# Nanobody mutations against a RelE/ParE family toxin

The target was a bacterial type II toxin-antitoxin system RelE/ParE family toxin.

Target sequence: MQVTIQLLSSAINDLLDARRFYEQQRNGLGAYFFDSIFADIDKLTLYAGCHPKYFGYYRMLAKKFPYAIYYKMNDTSVAVVWRILDMRRSPYKIKQLLP

Starting nanobody, numbered sequentially rather than by an antibody scheme: EVQLVESGGGVVQPGGSLRLSCAASGFTFSSYNMYWYRQAAGIERELIASIFSSGFAYYVKSVKGRFTISRDNSENTMYLQMNSLRAEDTGLYYCAKTDPNILNIGGGPLEGYFYWGQGTLVTVSS

The two are predicted to dock like this:
């Protein structure tokens, strides 16, 4: 059984903001960030629900960037990604961004 | 009422190209993420590409580098340019939309949450 993955608009905006940030540092780095994060998100089709929880959300760590993917399971077949956040933020700031 | 009308399908040889169009009406097109799905015989619909309302695109691995999704918000139309077509690309191609606050990637579509066109048939055969 393969899990359906949905990104909420908050997570989409997180991705777009991060892409812009990395692209400003070096041409092409934003695109590389995107490709890397989507490859990580694709792993949810097999591993959703297997990650530890923080602040009531499952947290999957990105492989190549210091980012975490925060998601909930809507049922056993749908993973809903709420935020994609820089792990270097304080826990307080992260909690404020996770309703 | 929401309408999505696909066109541009046909028969093409392997290695060939086709361009699909999806004409949209009945909603604020520019505000929605849009999708191309395909369905081969005996298989459930599979996502092939998504385009954000901003114009940024996501592709599944099997089509990345060969297919290009685009949109023209002034004409309420989404496109799929398909190059280097293979026999496994044969199927019924659907354009789709869902809740504007959601982007679907991976897995199959959720029944009852998507609006679908009628599909346009693409056949890749020698």
């Amino acid at each position: 059984m393969q899990v359906t993955i949905q990104l909420l608009s908050s997570a989409i905006n997180d991705l777009l903001d991060a892409r812009r940030f990395y692209e400003q540092q070096r041409n092409g780095l934003g695109a590389y960030f995107f490709d890397s994060i989507f490859a990580d998100i694709d792993k949810l089709t097999l591993y959703a629900g297997c990650h530890p929880k923080y602040f009531g959300y499952y947290r999957m760590l990105a492989k190549k960037f210091p980012y975490a993917i925060y998601y909930k399971m809507n049922d056993t077949s749908v993973a809903v990604v709420w935020r994609i956040l820089d792990m270097r933020r304080s826990p307080y700031k992260i909690k404020q961004l996770l309703p | 009422e929401v309408q999505l009308v696909e066109s541009g399908g046909g028969v093409v040889q392997p290695g060939g190209s086709l361009r699909l169009s999806c004409a949209a009406s009945g909603f604020t097109f520019s505000s929605y993420n849009m999708y191309w799905y395909r369905q081969a015989a005996g298989i459930e619909r599979e996502l092939i590409a998504s385009i954000f309302s901003s114009g940024f695109a996501y592709y599944v691995k099997s089509v990345k580098g060969r297919f290009t999704i685009s949109r023209d918000n002034s004409e309420n139309t989404m496109y799929l340019q398909m190059n280097s077509l293979r026999a496994e690309d044969t199927g019924l191609y659907y354009c789709a939309k869902t809740d504007p606050n959601i982007l679907n990637i991976g897995g199959g579509p959720l029944e009852g949450y998507f609006y679908w066109g009628q599909g346009t048939l693409v056949t890749v055969s020698s």

Every structure and outcome described here was computed by a model, not measured in an experiment.

## 1. Positions 52, 101 and 107

F to Y at position 52, N to F at 101 and G to T at 107: a far worse predicted binder. In the starting design, the first parent sequence, F52 of CDR2 lay against the target's I12, L16, F34 and F38. In CDR3, N101 made a backbone hydrogen bond with target S9, and G107 grazed the target's N-terminal segment. The mutant had no reliable pose, and no single mutation could be blamed.

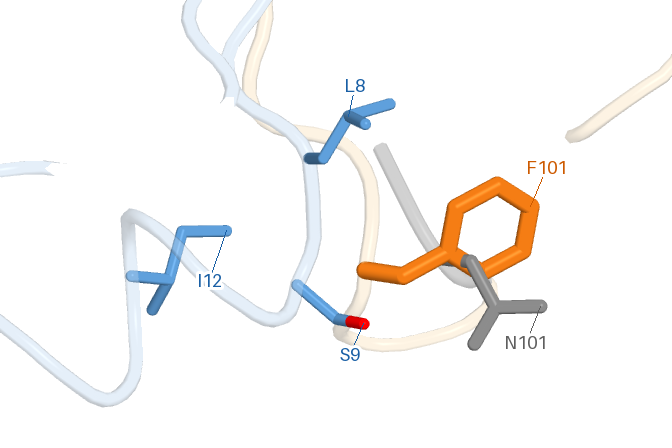
N to F at position 101 near target L8, S9 and I12, with the old side chain gray, the new one orange and target residues blue. In every panel, a dashed line is a polar contact in that particular model; the text follows the consensus of the predictions, so the two can differ.

## 2. Position 106

The G to M mutation at position 106 was predicted to compromise affinity severely. This CDR3 glycine had only brushed target V3, T4, I5 and T45. The mutant could not be placed confidently, perhaps because the site lacked room for a side chain or needed glycine's backbone flexibility.

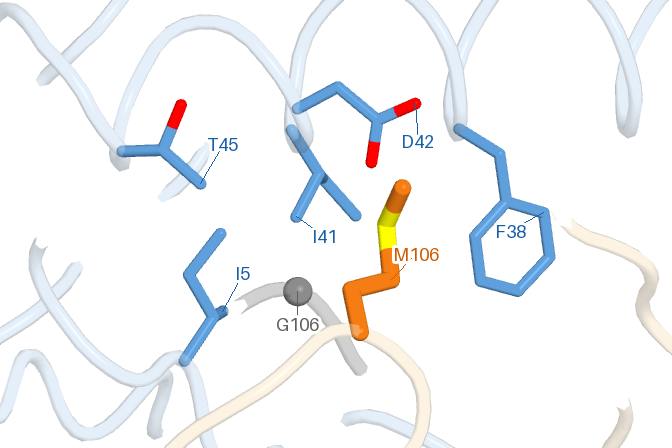
G to M at position 106, overlaid on the parent's pose, with target I5, F38, I41, D42 and T45.

## 3. Positions 33, 101 and 106

From what the model said, N to S at position 33, N to V at 101 and G to S at 106 likely diminished binding greatly. N33 of CDR1 had scarcely reached target I12. No dependable complex emerged; even serine may have been unsuitable at 106, though the accompanying mutations left that uncertain.

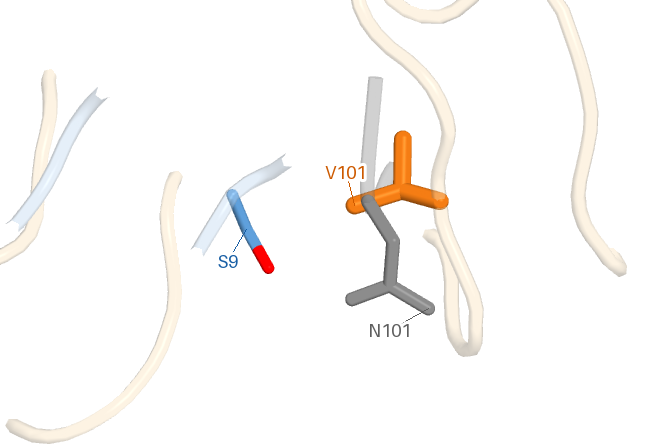
N to V at position 101, with target S9.

## 4. Position 105

The predicted binding verdict for I to R at position 105: worsened. In CDR3, I105 had paired its backbone with target I5 and nestled among target I5, L7, F38 and I41. The mutant's pose was uncertain, but burying a charge in this hydrophobic patch was probably costly.

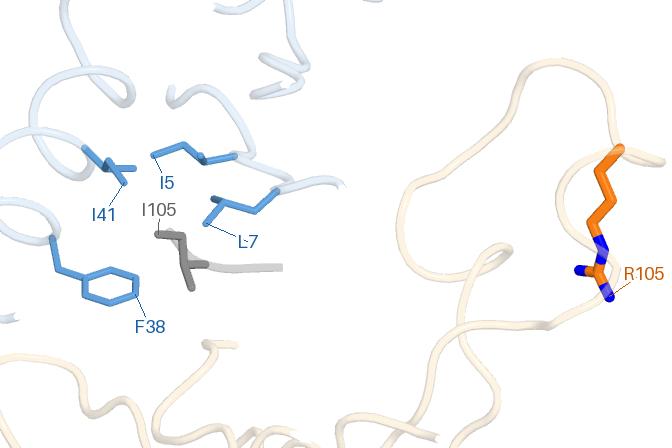
I to R at position 105, overlaid on the parent's pose, with target I5, L7, F38 and I41.

## 5. Position 106

When G to Y at position 106 was applied, predicted binding went down sharply. Like methionine, tyrosine replaced glycine's light contacts with no convincing arrangement, strengthening the inference that bulk did not fit here.

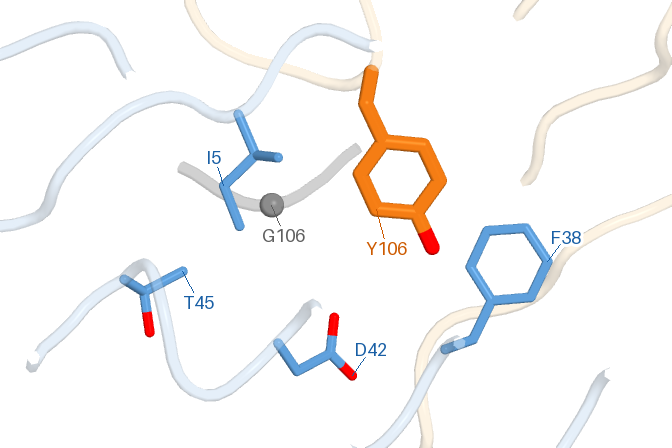
G to Y at position 106, overlaid on the parent's pose, with target I5, F38, D42 and T45.

## 6. Positions 103, 104 and 107

L to I at position 103, N to S at 104 and G to L at 107: a much worse binder in the model. L103 had paired its backbone with target L7 and leaned on target L7 and I12, while N104 skimmed target T4 to Q6. These CDR3 mutations may have disturbed pairing along the target's strand, but there was no trustworthy pose to check.

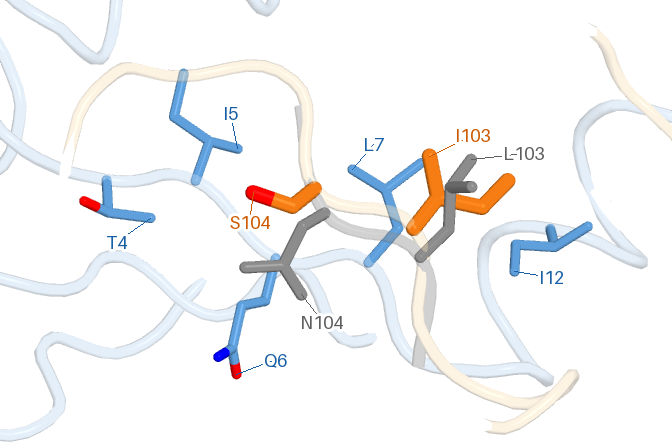
L to I at position 103 and N to S at 104, with target T4 to L7 and I12.

## 7. Position 52

The F to L mutation at position 52 boosted predicted affinity greatly. Phenylalanine had pressed against the target's helical I12, L16, F34 and F38, whereas leucine only grazed I12 and L16. Lighter contact did not itself explain the gain, although the rigid ring may have crowded the interface. This mutant became the parent sequence.

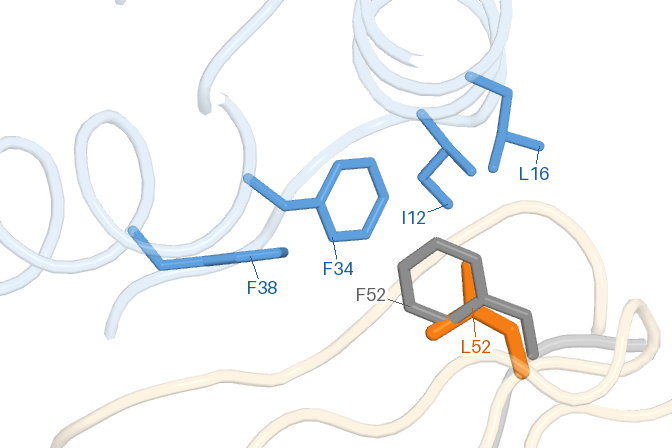
F to L at position 52, with target I12, L16, F34 and F38.

## 8. Position 108

According to the model, G to E at position 108 likely diminished binding by a large margin. This CDR3 position kept its backbone hydrogen bond to target T4, and binder L103 gained packing against target L7. However, hydrogen bonds from binder N101 to target S9 and from binder N104 to target Q6 disappeared, suggesting that glutamate had shifted the loop.

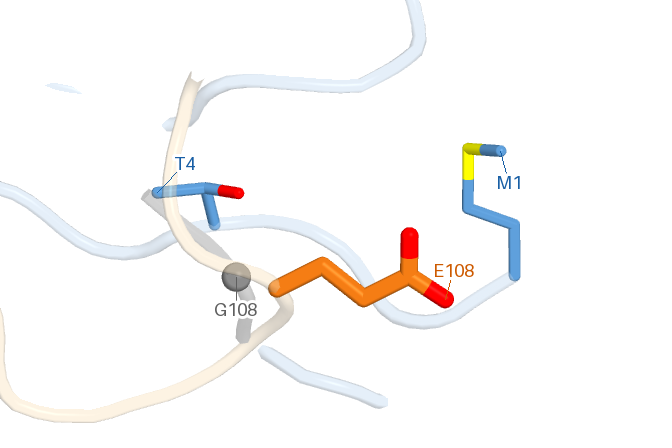
G to E at position 108, with target M1 and T4.

## 9. Position 56

The computed binding verdict for F to P at position 56: improved. Like phenylalanine, proline at this CDR2 site rested against target L16, R19 and F34, while binder L52 now settled onto target I12, L16 and F34. The compact, backbone-constraining ring may have let the loop sit closer to the helices. The mutation was carried forward.

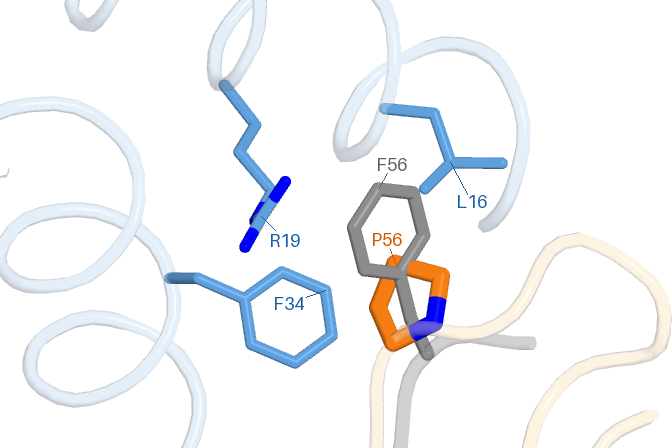
F to P at position 56, with target L16, R19 and F34.

## 10. Positions 57, 102 and 108

With A to W at position 57, I to F at 102 and G to Q at 108 applied, expected binding fell steeply. A57 of CDR2 had lightly touched target F34, as I102 of CDR3 had target Q6, L7, L8 and I12. Every mutation added bulk, so crowding was plausible, but the model could not settle on a complex.

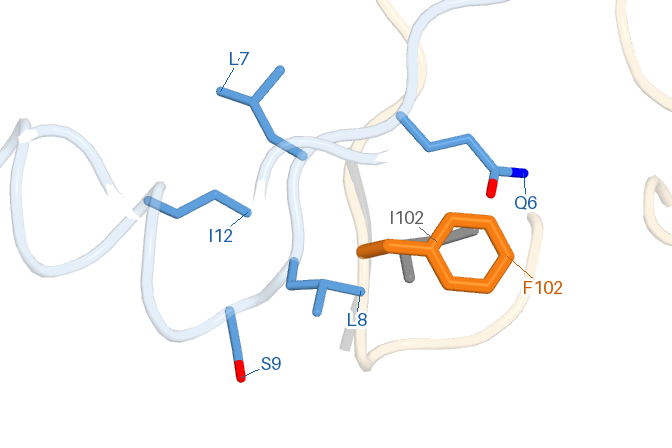
I to F at position 102, with target Q6 to S9 and I12.

## 11. Positions 52, 57 and 105

L to Y at position 52, A to M at 57 and I to L at 105: a far poorer predicted binder. L52 and I105 had both occupied hydrophobic target surface, and their replacements could not be reliably located. Returning a ring to 52 was a reasonable suspect, given mutant 7, but its effect was not isolated.

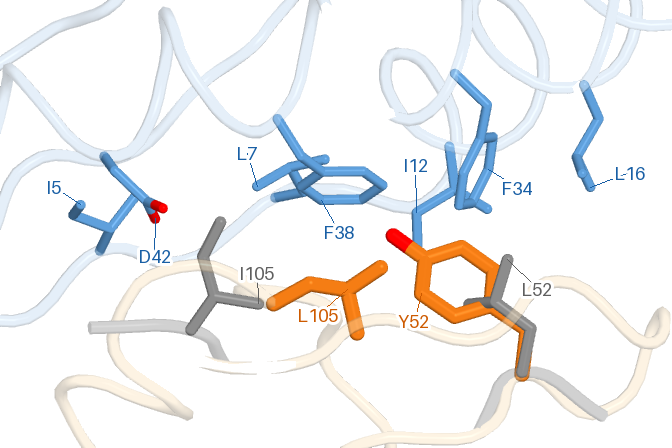
I to L at position 105 and L to Y at 52, overlaid on the parent's pose, with target residues including I5, L7, I12, L16, F34 and F38.

## 12. Positions 33, 54 and 104

The mutations N to H at position 33, S to A at 54 and N to M at 104 together boosted predicted affinity. Glancing contacts became packing for H33 against target I12 and for A54, in CDR2, against target L16. M104 traded a hydrogen bond to target Q6 for packing against it, while binder L52 lost its packing on target I12. Added nonpolar contact may have helped, though no mutation could be credited alone. All three entered the parent sequence.

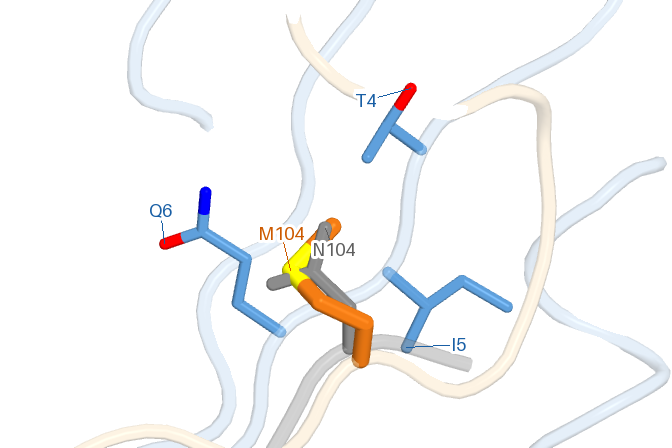
N to M at position 104, with target T4, I5 and Q6.

## 13. Position 102

From what the model said, I to G at position 102 likely diminished binding drastically. Isoleucine's faint contacts with target Q6, L7, L8 and I12 hardly explained the loss of a credible pose. Glycine may have left CDR3 too flexible.

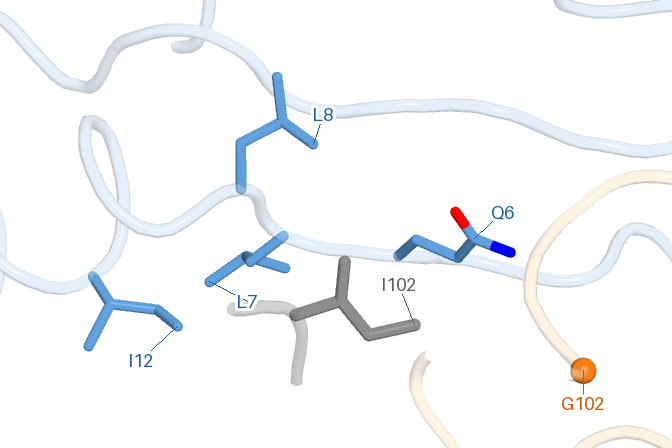
I to G at position 102, overlaid on the parent's pose, with target Q6, L7, L8 and I12.

## 14. Position 101

The modelled binding verdict for N to Q at position 101: steady. The longer amide kept the backbone pairing with target S9 and added a hydrogen bond to that residue, which perhaps merely replaced bonding to water. The parent sequence retained N101.

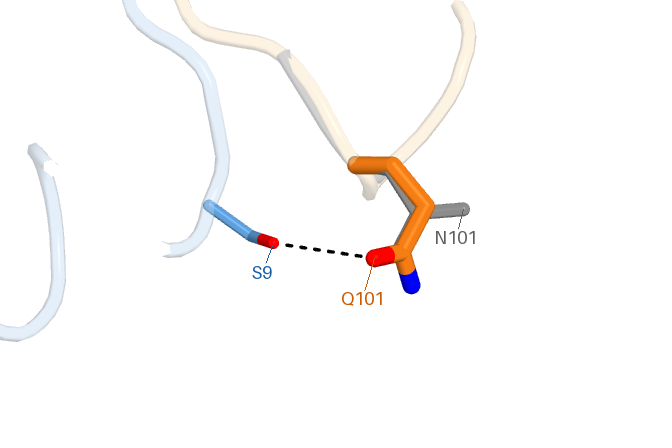
N to Q at position 101, with target S9.

## 15. Positions 57, 102 and 110

When A to S at position 57, I to L at 102 and L to Y at 110 were applied, predicted binding went down. Position 57 still grazed target F34, L102 made firmer contact with target L8, and position 110 in CDR3 shifted its packing from target T4 to Q6. These contacts offered no clear reason for the decline.

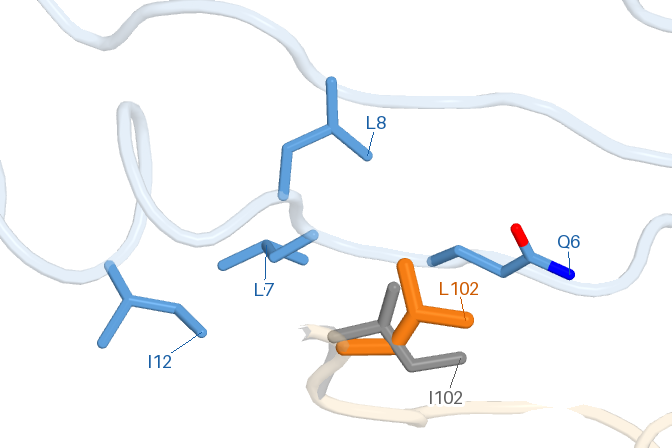
I to L at position 102, with target Q6, L7, L8 and I12.

## 16. Position 58

Y to L at position 58: a worse binder by prediction. In CDR2, Y58 had lain against target F38 and D42 and hydrogen-bonded to D42. Leucine reached target F34 and F38 but had no hydroxyl for that bond, and binder L52 lost its packing against target L16. This partly polar site appeared to suit tyrosine better.

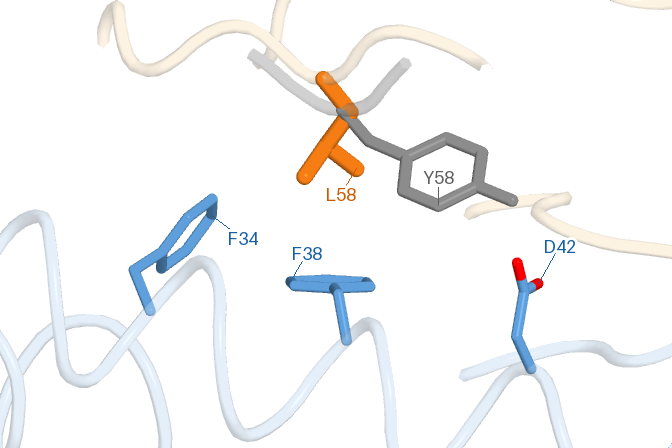
Y to L at position 58, with target F34, F38 and D42.

## 17. Position 33

The H to N mutation at position 33 was predicted to boost affinity, and it was kept. The restored asparagine only brushed target I12, where histidine had packed, and binder L52 and L103 lost packing against target L16 and L7, respectively. These losses did not explain the improvement, but the outcome suggested that mutant 12 had owed its gain to A54, M104 or both.

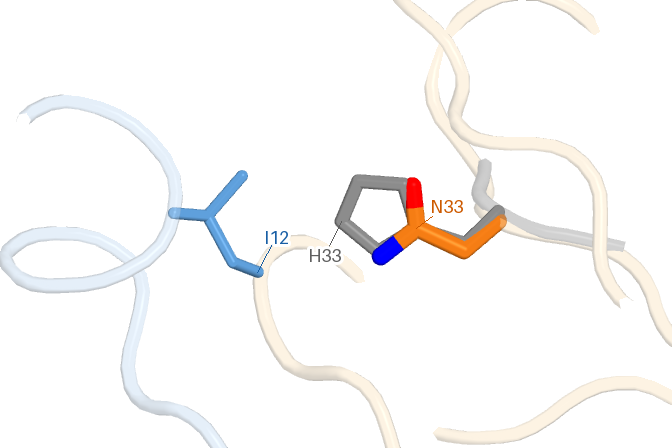
H to N at position 33, with target I12.

## What the predictions favored

Mutant 17 was the best design overall, with far better predicted binding than the start. It carried F to L at position 52, S to A at 54, F to P at 56 and N to M at 104.

Final sequence: EVQLVESGGGVVQPGGSLRLSCAASGFTFSSYNMYWYRQAAGIERELIASILSAGPAYYVKSVKGRFTISRDNSENTMYLQMNSLRAEDTGLYYCAKTDPNILMIGGGPLEGYFYWGQGTLVTVSS

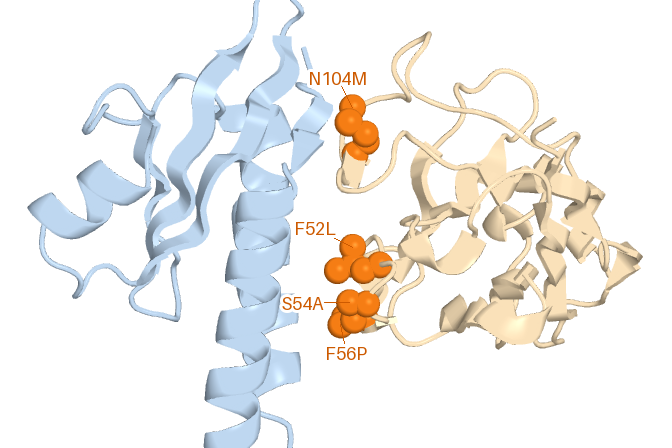
The final complex, with the target pale blue, the binder pale orange and side chains that differ from the start as orange spheres.

The predictions favored a CDR3 running along the target's N-terminal strand, with backbone hydrogen bonds from binder N101, L103, I105 and G108 to target S9, L7, I5 and T4, respectively. They supported hydrophobic isoleucine at 102 and 105, glycine at 106 and 108, and either asparagine or glutamine at 101.

Against the target's helices, they favored compact nonpolar residues in CDR2, namely leucine at 52 and proline at 56, alongside tyrosine at 58 to bond with target D42. Binder A54 and M104 were supported only as a pair. The framework's K64 formed a salt bridge with target D35, though its importance was never tested.

The predictions argued against phenylalanine at binder positions 52 and 56, leucine at 58, glycine at 102, arginine at 105, bulk at 106 and glutamate at 108. Overall, they favored preserved backbone pairing and well-fitting side chains over simply adding contacts.